# Fitting a minibinder to a helix-turn-helix domain protein

Consider one isoleucine on a loop of our target, a helix-turn-helix domain protein from Pelotomaculum. Two helices of our 92-residue minibinder close around it, reaching both its side chain and its backbone.

Here is the target: MKLFTIDDVSELISRIQADEAISLKLYTVGEVAKILKLNRITVYNYIKMKKLKATKIGRAYRIIETDLLDFVQEDIQKAANKKAYN

And the starting binder: SLKDVELAIRSVNKVKRVLRELAELVRENRGNMELSKEDLKTLFRLILLDGEKALKYKFRKVDDPRVEKIIDEGLEEASKIVAEAIKEIDAQ

Every structure and binding effect here comes from computation, not measurement. Each step makes substitutions in the incumbent, the best binder so far. Residues are the binder's unless labelled as the target's.

## Asp50→Arg

We begin on helix 2, where Asp50 touches target Ile64 and hydrogen-bonds to target Lys25's backbone. The Asp50→Arg variant should bind less tightly than the incumbent. Arginine gains a salt bridge to target Glu65, but Ser11 loses its hydrogen bond to target Ile22. Perhaps the longer side chain disturbs that loop.

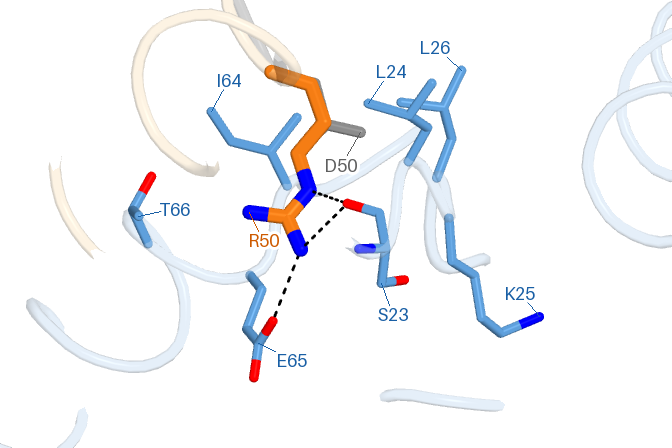
Asp50→Arg, old side chain gray and new orange, with target Leu24, Ile64 and Glu65 in blue. The close-ups each come from a single predicted structure, whose polar contacts are dashed; the text counts only contacts that most of the models share.

## Ala54→Gly

Ala54 rests against that central isoleucine, target Ile22. Ala54→Gly makes for an essentially unchanged binder in the prediction. Glycine hardly reaches the isoleucine, but Val15 now meets it, possibly compensating. The incumbent stays.

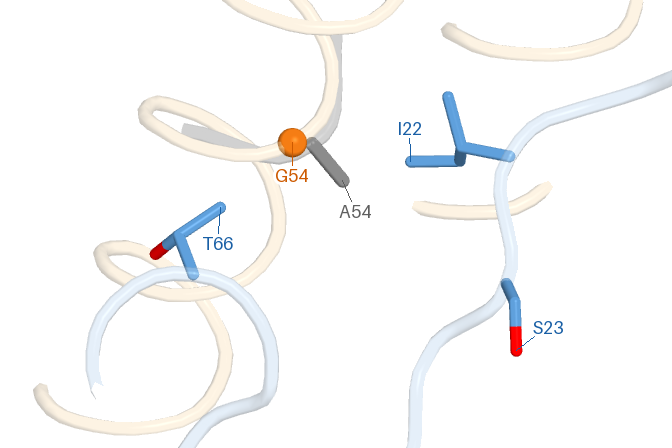
Ala54→Gly beside target Ile22 and Thr66.

## Val15→Ile + Leu25→Arg + Leu55→Ser

Val15 grazes target Ile22, Leu55 leans on it, and Leu25 touches target Phe4 and Leu12. Judged against the incumbent, the trio confers improved predicted binding, so we carry it forward. Ile15 takes over from position 55 against target Ile22, Arg25 keeps leucine's partners, and Lys3 and Glu21 form salt bridges with target Glu20 and Arg15. No single substitution can claim the credit.

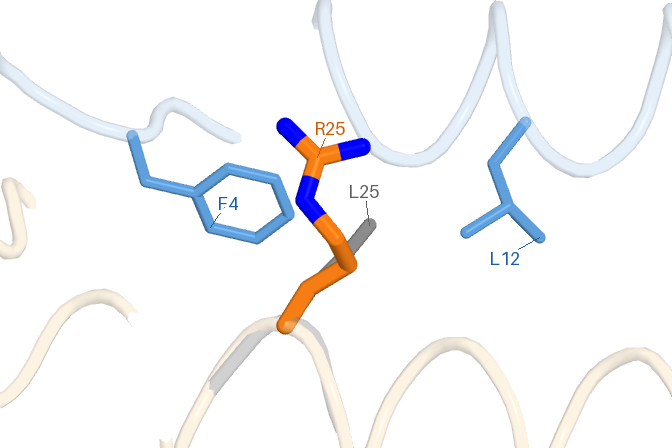
Leu25→Arg beside target Phe4 and Leu12.

## Arg25→Val + Asp50→Ile + Gly51→Ala

Arg25 lies against target Phe4 and Leu12, Asp50 bonds to target Lys25's backbone, and Gly51 skims target Ile22 and Leu24. Here the substitutions sharply lower predicted binding. Val25 misses target Leu12, and isoleucine's side chain cannot hydrogen-bond; either loss could matter.

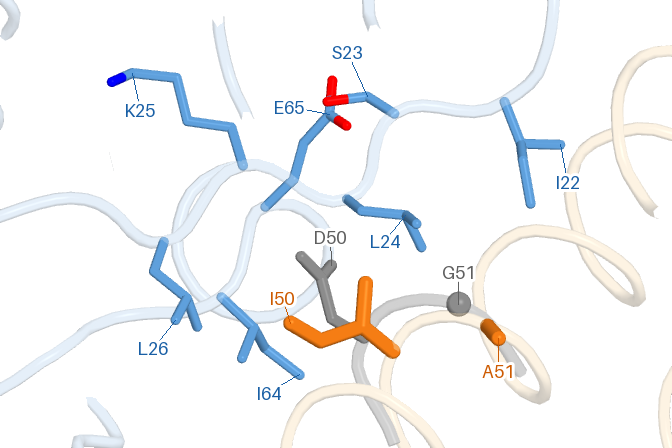
Asp50→Ile + Gly51→Ala near target Leu24, Leu26 and Ile64.

## Glu34→Ile + Leu46→Gln

In the binder's loop, Glu34 pairs backbones with target Phe4; on helix 2, Leu46 nestles among target Leu26, Thr55 and Ile64. This variant's modelled engagement fades markedly. The backbone bond disappears, and Gln46 hydrogen-bonds to target Thr55 but leaves both hydrophobic partners, plausibly a poor trade.

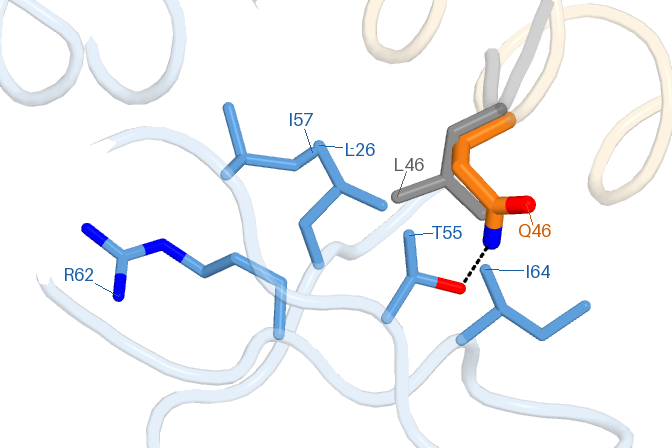
Leu46→Gln with target Leu26, Thr55 and Ile64.

## Val18→Arg + Ala54→Ile

Val18, on helix 1, meets target Leu12 and Ile16, while Ala54 meets target Ile22. With both substitutions in place, predicted binding falls steeply. The binder shifts, Arg18 moves to target Leu24, and Ser11's hydrogen bond breaks. These positions may have little room for bulk.

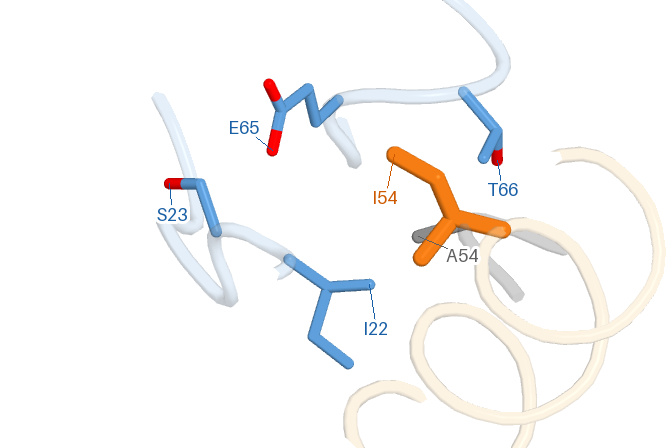
Ala54→Ile near target Ile22 and Thr66.

## Arg25→Gln + Leu46→His + Ile47→Val

Arg25 contacts target Phe4 and Leu12, Leu46 occupies its hydrophobic patch, and Ile47 brushes target Val9, Ile13 and Leu26. The variant should bind far less tightly than the incumbent. No reliable arrangement of the complex emerges, so contacts cannot tell us why.

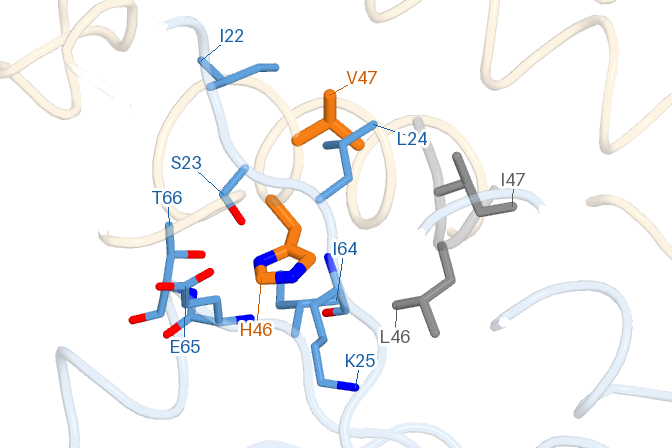
Leu46→His + Ile47→Val, laid onto the earlier design's pose, with target Leu24 and Ile64.

## Leu7→Tyr + Asp50→Val

Leu7 touches target Glu20, and Asp50 holds target Lys25's backbone. The pair is predicted to make a much worse binder. Tyr7 finds no lasting partner, and positions 11, 14 and 50 all lose hydrogen bonds, suggesting a loosened grip on the target's loop.

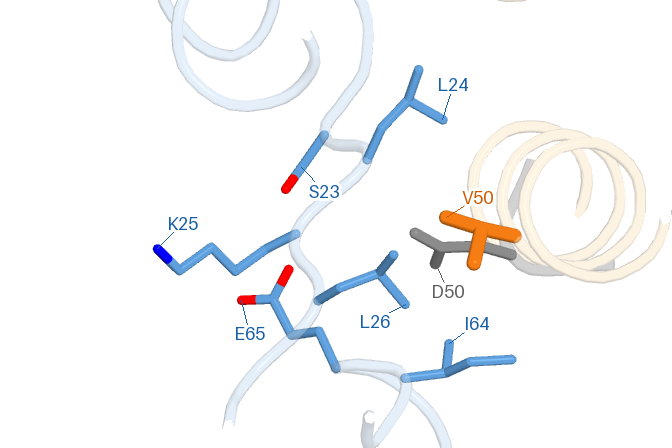
Asp50→Val beside target Leu24, Leu26 and Ile64.

## Asn29→Lys + Asn32→Gln + Lys53→Ile

Both asparagines engage target Phe4, Asn32 also bonds to target Lys2's backbone, and the binder's Lys53 pairs with target Asp67. Against the incumbent, this set confers greatly diminished computed binding. Target Phe4 stays engaged, but the links to target Lys2 and Asp67 vanish, which may explain the cost.

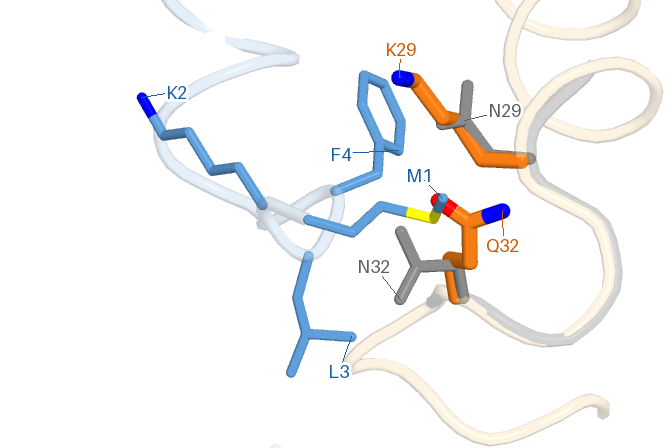
Asn29→Lys + Asn32→Gln along target Met1 through Phe4.

## Val18→Tyr + Glu21→Val + Ile47→Ala

Val18 and Glu21 share target Leu12, Glu21 bridges to target Arg15, and Ile47 makes only glancing contact. Here the substitutions drastically lower expected binding. The binder cannot be placed with confidence, so crowding by tyrosine is only a guess.

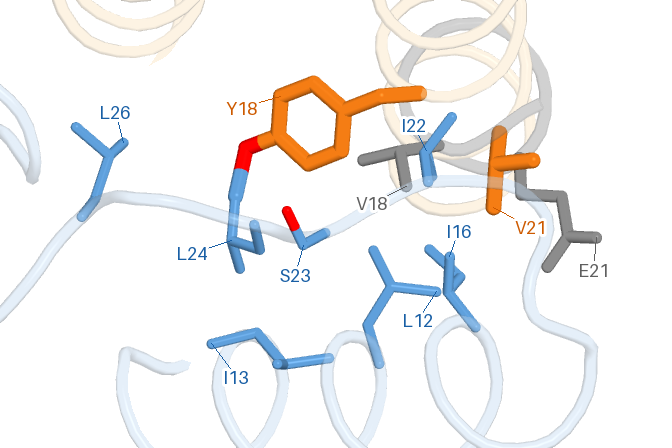
Val18→Tyr + Glu21→Val with target Leu12, Ile16 and Leu24.

## Leu22→Glu + Met33→Trp + Asp50→Pro

The binder's Leu22 and Met33 both press on target Phe4, while Asp50 bonds to the target's loop. Predicted engagement fades severely, and no dependable pose remains. Charge beside an aromatic ring, a bulky tryptophan and a proline within a helix are all suspects.

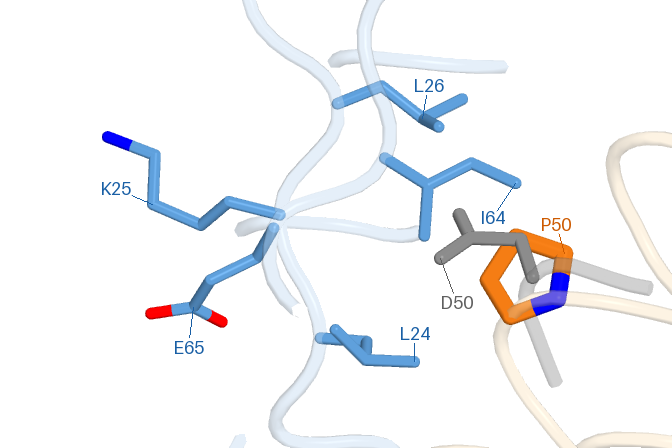
Asp50→Pro near target Leu24, Lys25 and Ile64.

## Arg17→Ile + Arg25→Leu + Leu46→Thr

Arg17 touches target Ile16, Arg25 target Phe4 and Leu12, and Leu46 target Leu26, Thr55 and Ile64. With these substitutions in place, modelled binding falls. Ile17 keeps its partner, but Leu25 loses target Leu12 and Thr46 reaches only target Ile57. Thinner packing seems the likely cause.

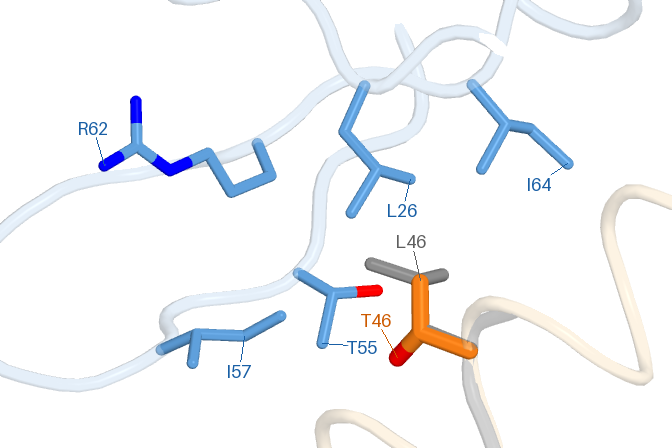
Leu46→Thr with target Leu26, Ile57 and Ile64.

## Gly51→Pro + Ser55→Asp

Gly51 and Ser55, both on helix 2, scarcely reach target Ile22. The variant should bind much less tightly than the incumbent. Neither new residue holds a contact, and the salt bridges from Lys3 and Glu21 disappear. Proline may distort the helix, with effects felt at a distance.

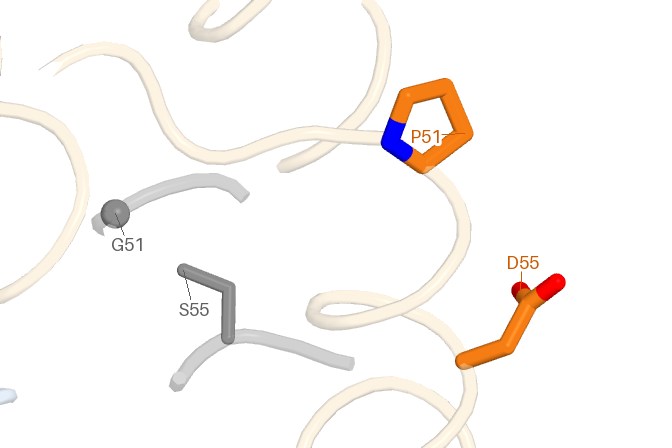
Gly51→Pro + Ser55→Asp, with the old binder laid onto the new pose and no target residue close enough to draw.

## Lys14→Leu + Glu21→Leu + Leu35→Phe

Lys14 bridges to target Asp19 and bonds to target Ile22's backbone; Glu21 bridges to target Arg15; Leu35 touches target Ile57. The combination makes for a worse binder, as computed. Packing spreads, with Phe35 reaching target Phe4, Ile6 and Val9, but apparently cannot repay those lost polar links.

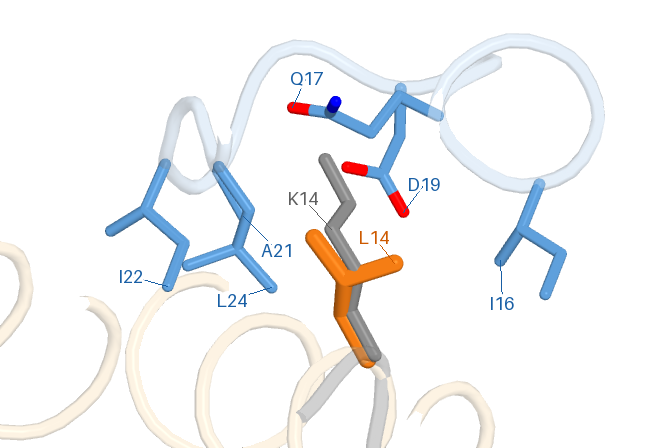
Lys14→Leu among target Ile16, Asp19 and Ile22.

## Asp50→Asn

Asp50 sits against target Leu24 and Ile64, bonding to target Lys25's backbone. Judged against the incumbent, Asp50→Asn confers improved predicted binding, and we keep it. The hydrogen bond moves to target Leu24's backbone, while Ile15 gains target Leu24 and Tyr57 gains target Leu69. A compact, neutral amide probably suits a site that mixes backbone groups with hydrophobic side chains.

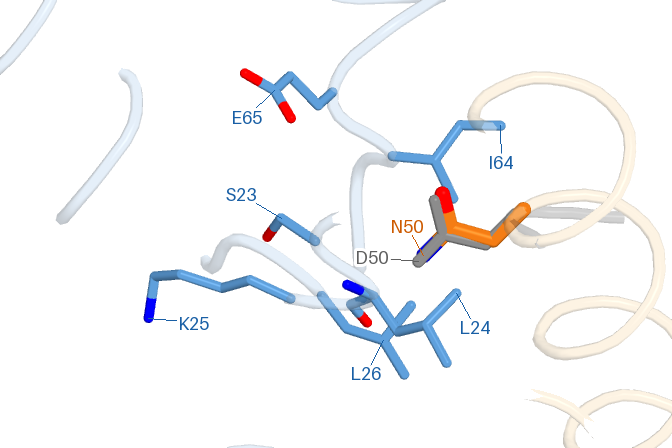
Asp50→Asn beside target Leu24, Lys25 and Ile64.

## Leu7→Ile + Lys14→Gln

Leu7 rests on target Glu20, and Lys14 links target Asp19 and Ile22. Here the pair raises predicted binding and joins the incumbent. Ile7 keeps its contact; Gln14 gives up the salt bridge but bonds to the backbones of target Ala18 and Ile22. Arg10 also engages target Asp19 and Glu20. This richer network may explain the gain, though neither substitution is tested alone.

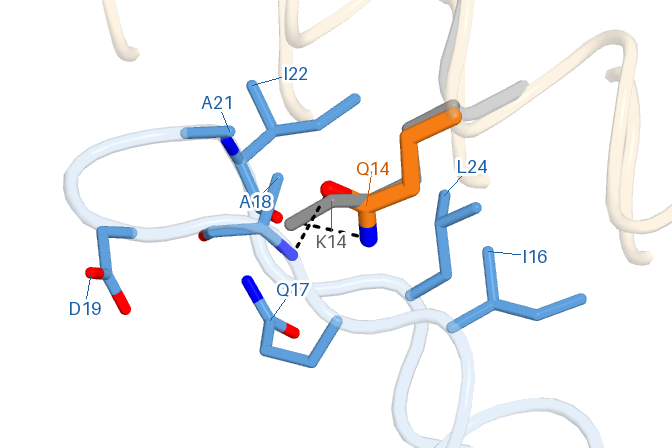
Lys14→Gln among target Ala18, Asp19 and Ile22.

## Ser11→Ala + Leu46→Pro

Ser11 hydrogen-bonds to target Ile22's backbone, and Leu46 covers target Leu26, Thr55 and Ile64. The variant's expected engagement fades dramatically. Alanine lacks the bonding hydroxyl, while Pro46 retains only target Thr55 and may bend helix 2.

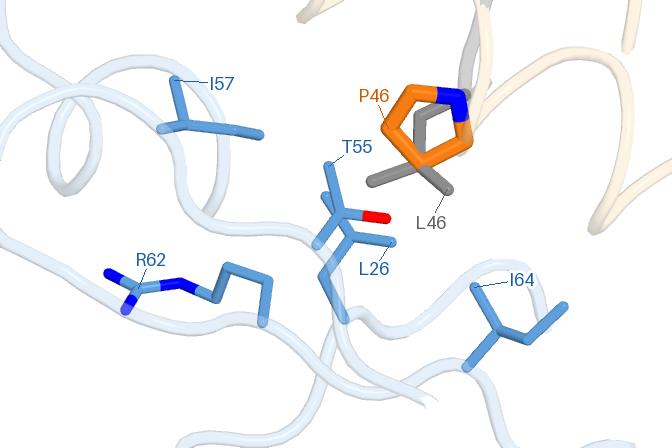
Leu46→Pro with target Leu26, Thr55 and Ile64.

## Glu34→Ala + Leu46→Ile + Lys58→Thr

Glu34 and Lys58 bond to the backbones of target Ile6 and Glu20, respectively, and Leu46 fills its usual patch. With these substitutions in place, computed binding falls. Both bonds go, although Ala34 still pairs backbones with target Phe4. Ile46 misses target Leu26, hinting that shape matters alongside hydrophobicity.

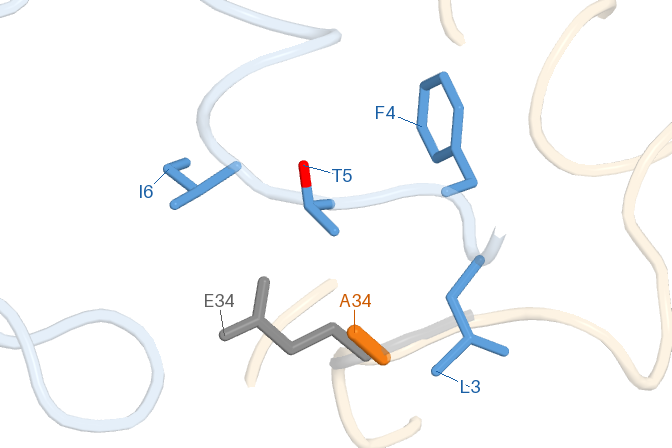
Glu34→Ala along target Leu3 through Ile6.

## Ile7→Val + Arg17→Ala

Ile7 touches target Glu20, and Arg17 touches target Ile16. The variant should bind about as well as the incumbent, which we retain. Both smaller residues keep those partners, so the extra length seems dispensable.

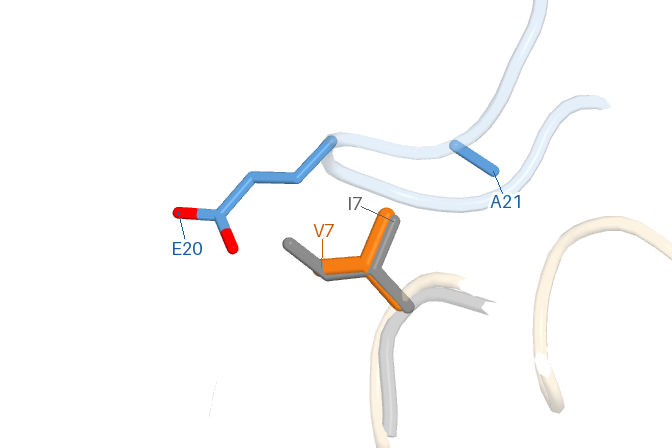
Ile7→Val beside target Glu20 and Ala21.

## What this target wants

The best design carries Leu7→Ile + Lys14→Gln + Val15→Ile + Leu25→Arg + Asp50→Asn + Leu55→Ser. It is predicted to bind far better than the start, through a confidently modelled interface.

Its sequence is: SLKDVEIAIRSVNQIKRVLRELAERVRENRGNMELSKEDLKTLFRLILLNGEKASKYKFRKVDDPRVEKIIDEGLEEASKIVAEAIKEIDAQ

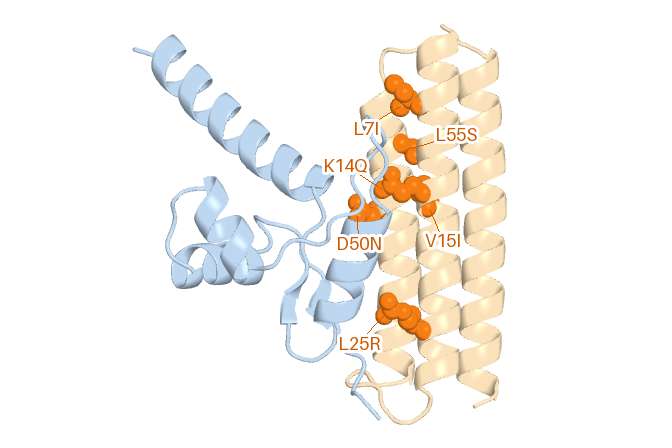
The final complex, target pale blue and binder pale orange, with side chains that differ from the start as orange spheres.

So what should we take away? First, the predictions favor hydrophobic side chains that fit: leucine at 46 against target Leu26 and Ile64, isoleucine at 15 against target Ile22, and compact valine at 18. Leu22, Met33 and Arg25 surround target Phe4, whose backbone pairs with positions 32 and 34.

Second, they favor neutral polar side chains that hydrogen-bond to the backbone of the target's central loop: Ser11, Gln14 and Asn50, the last being the only gain isolated by a single substitution. Salt bridges to target Arg15, Glu20 and Asp67 complete the interface, while positions 7, 17 and 54 tolerate smaller residues.

Finally, they argue against arginine at 50. With less certainty, because these substitutions come in groups, they also disfavor replacing Leu46, enlarging Val18, putting proline in helix 2, and trading polar links for extra hydrophobic contact.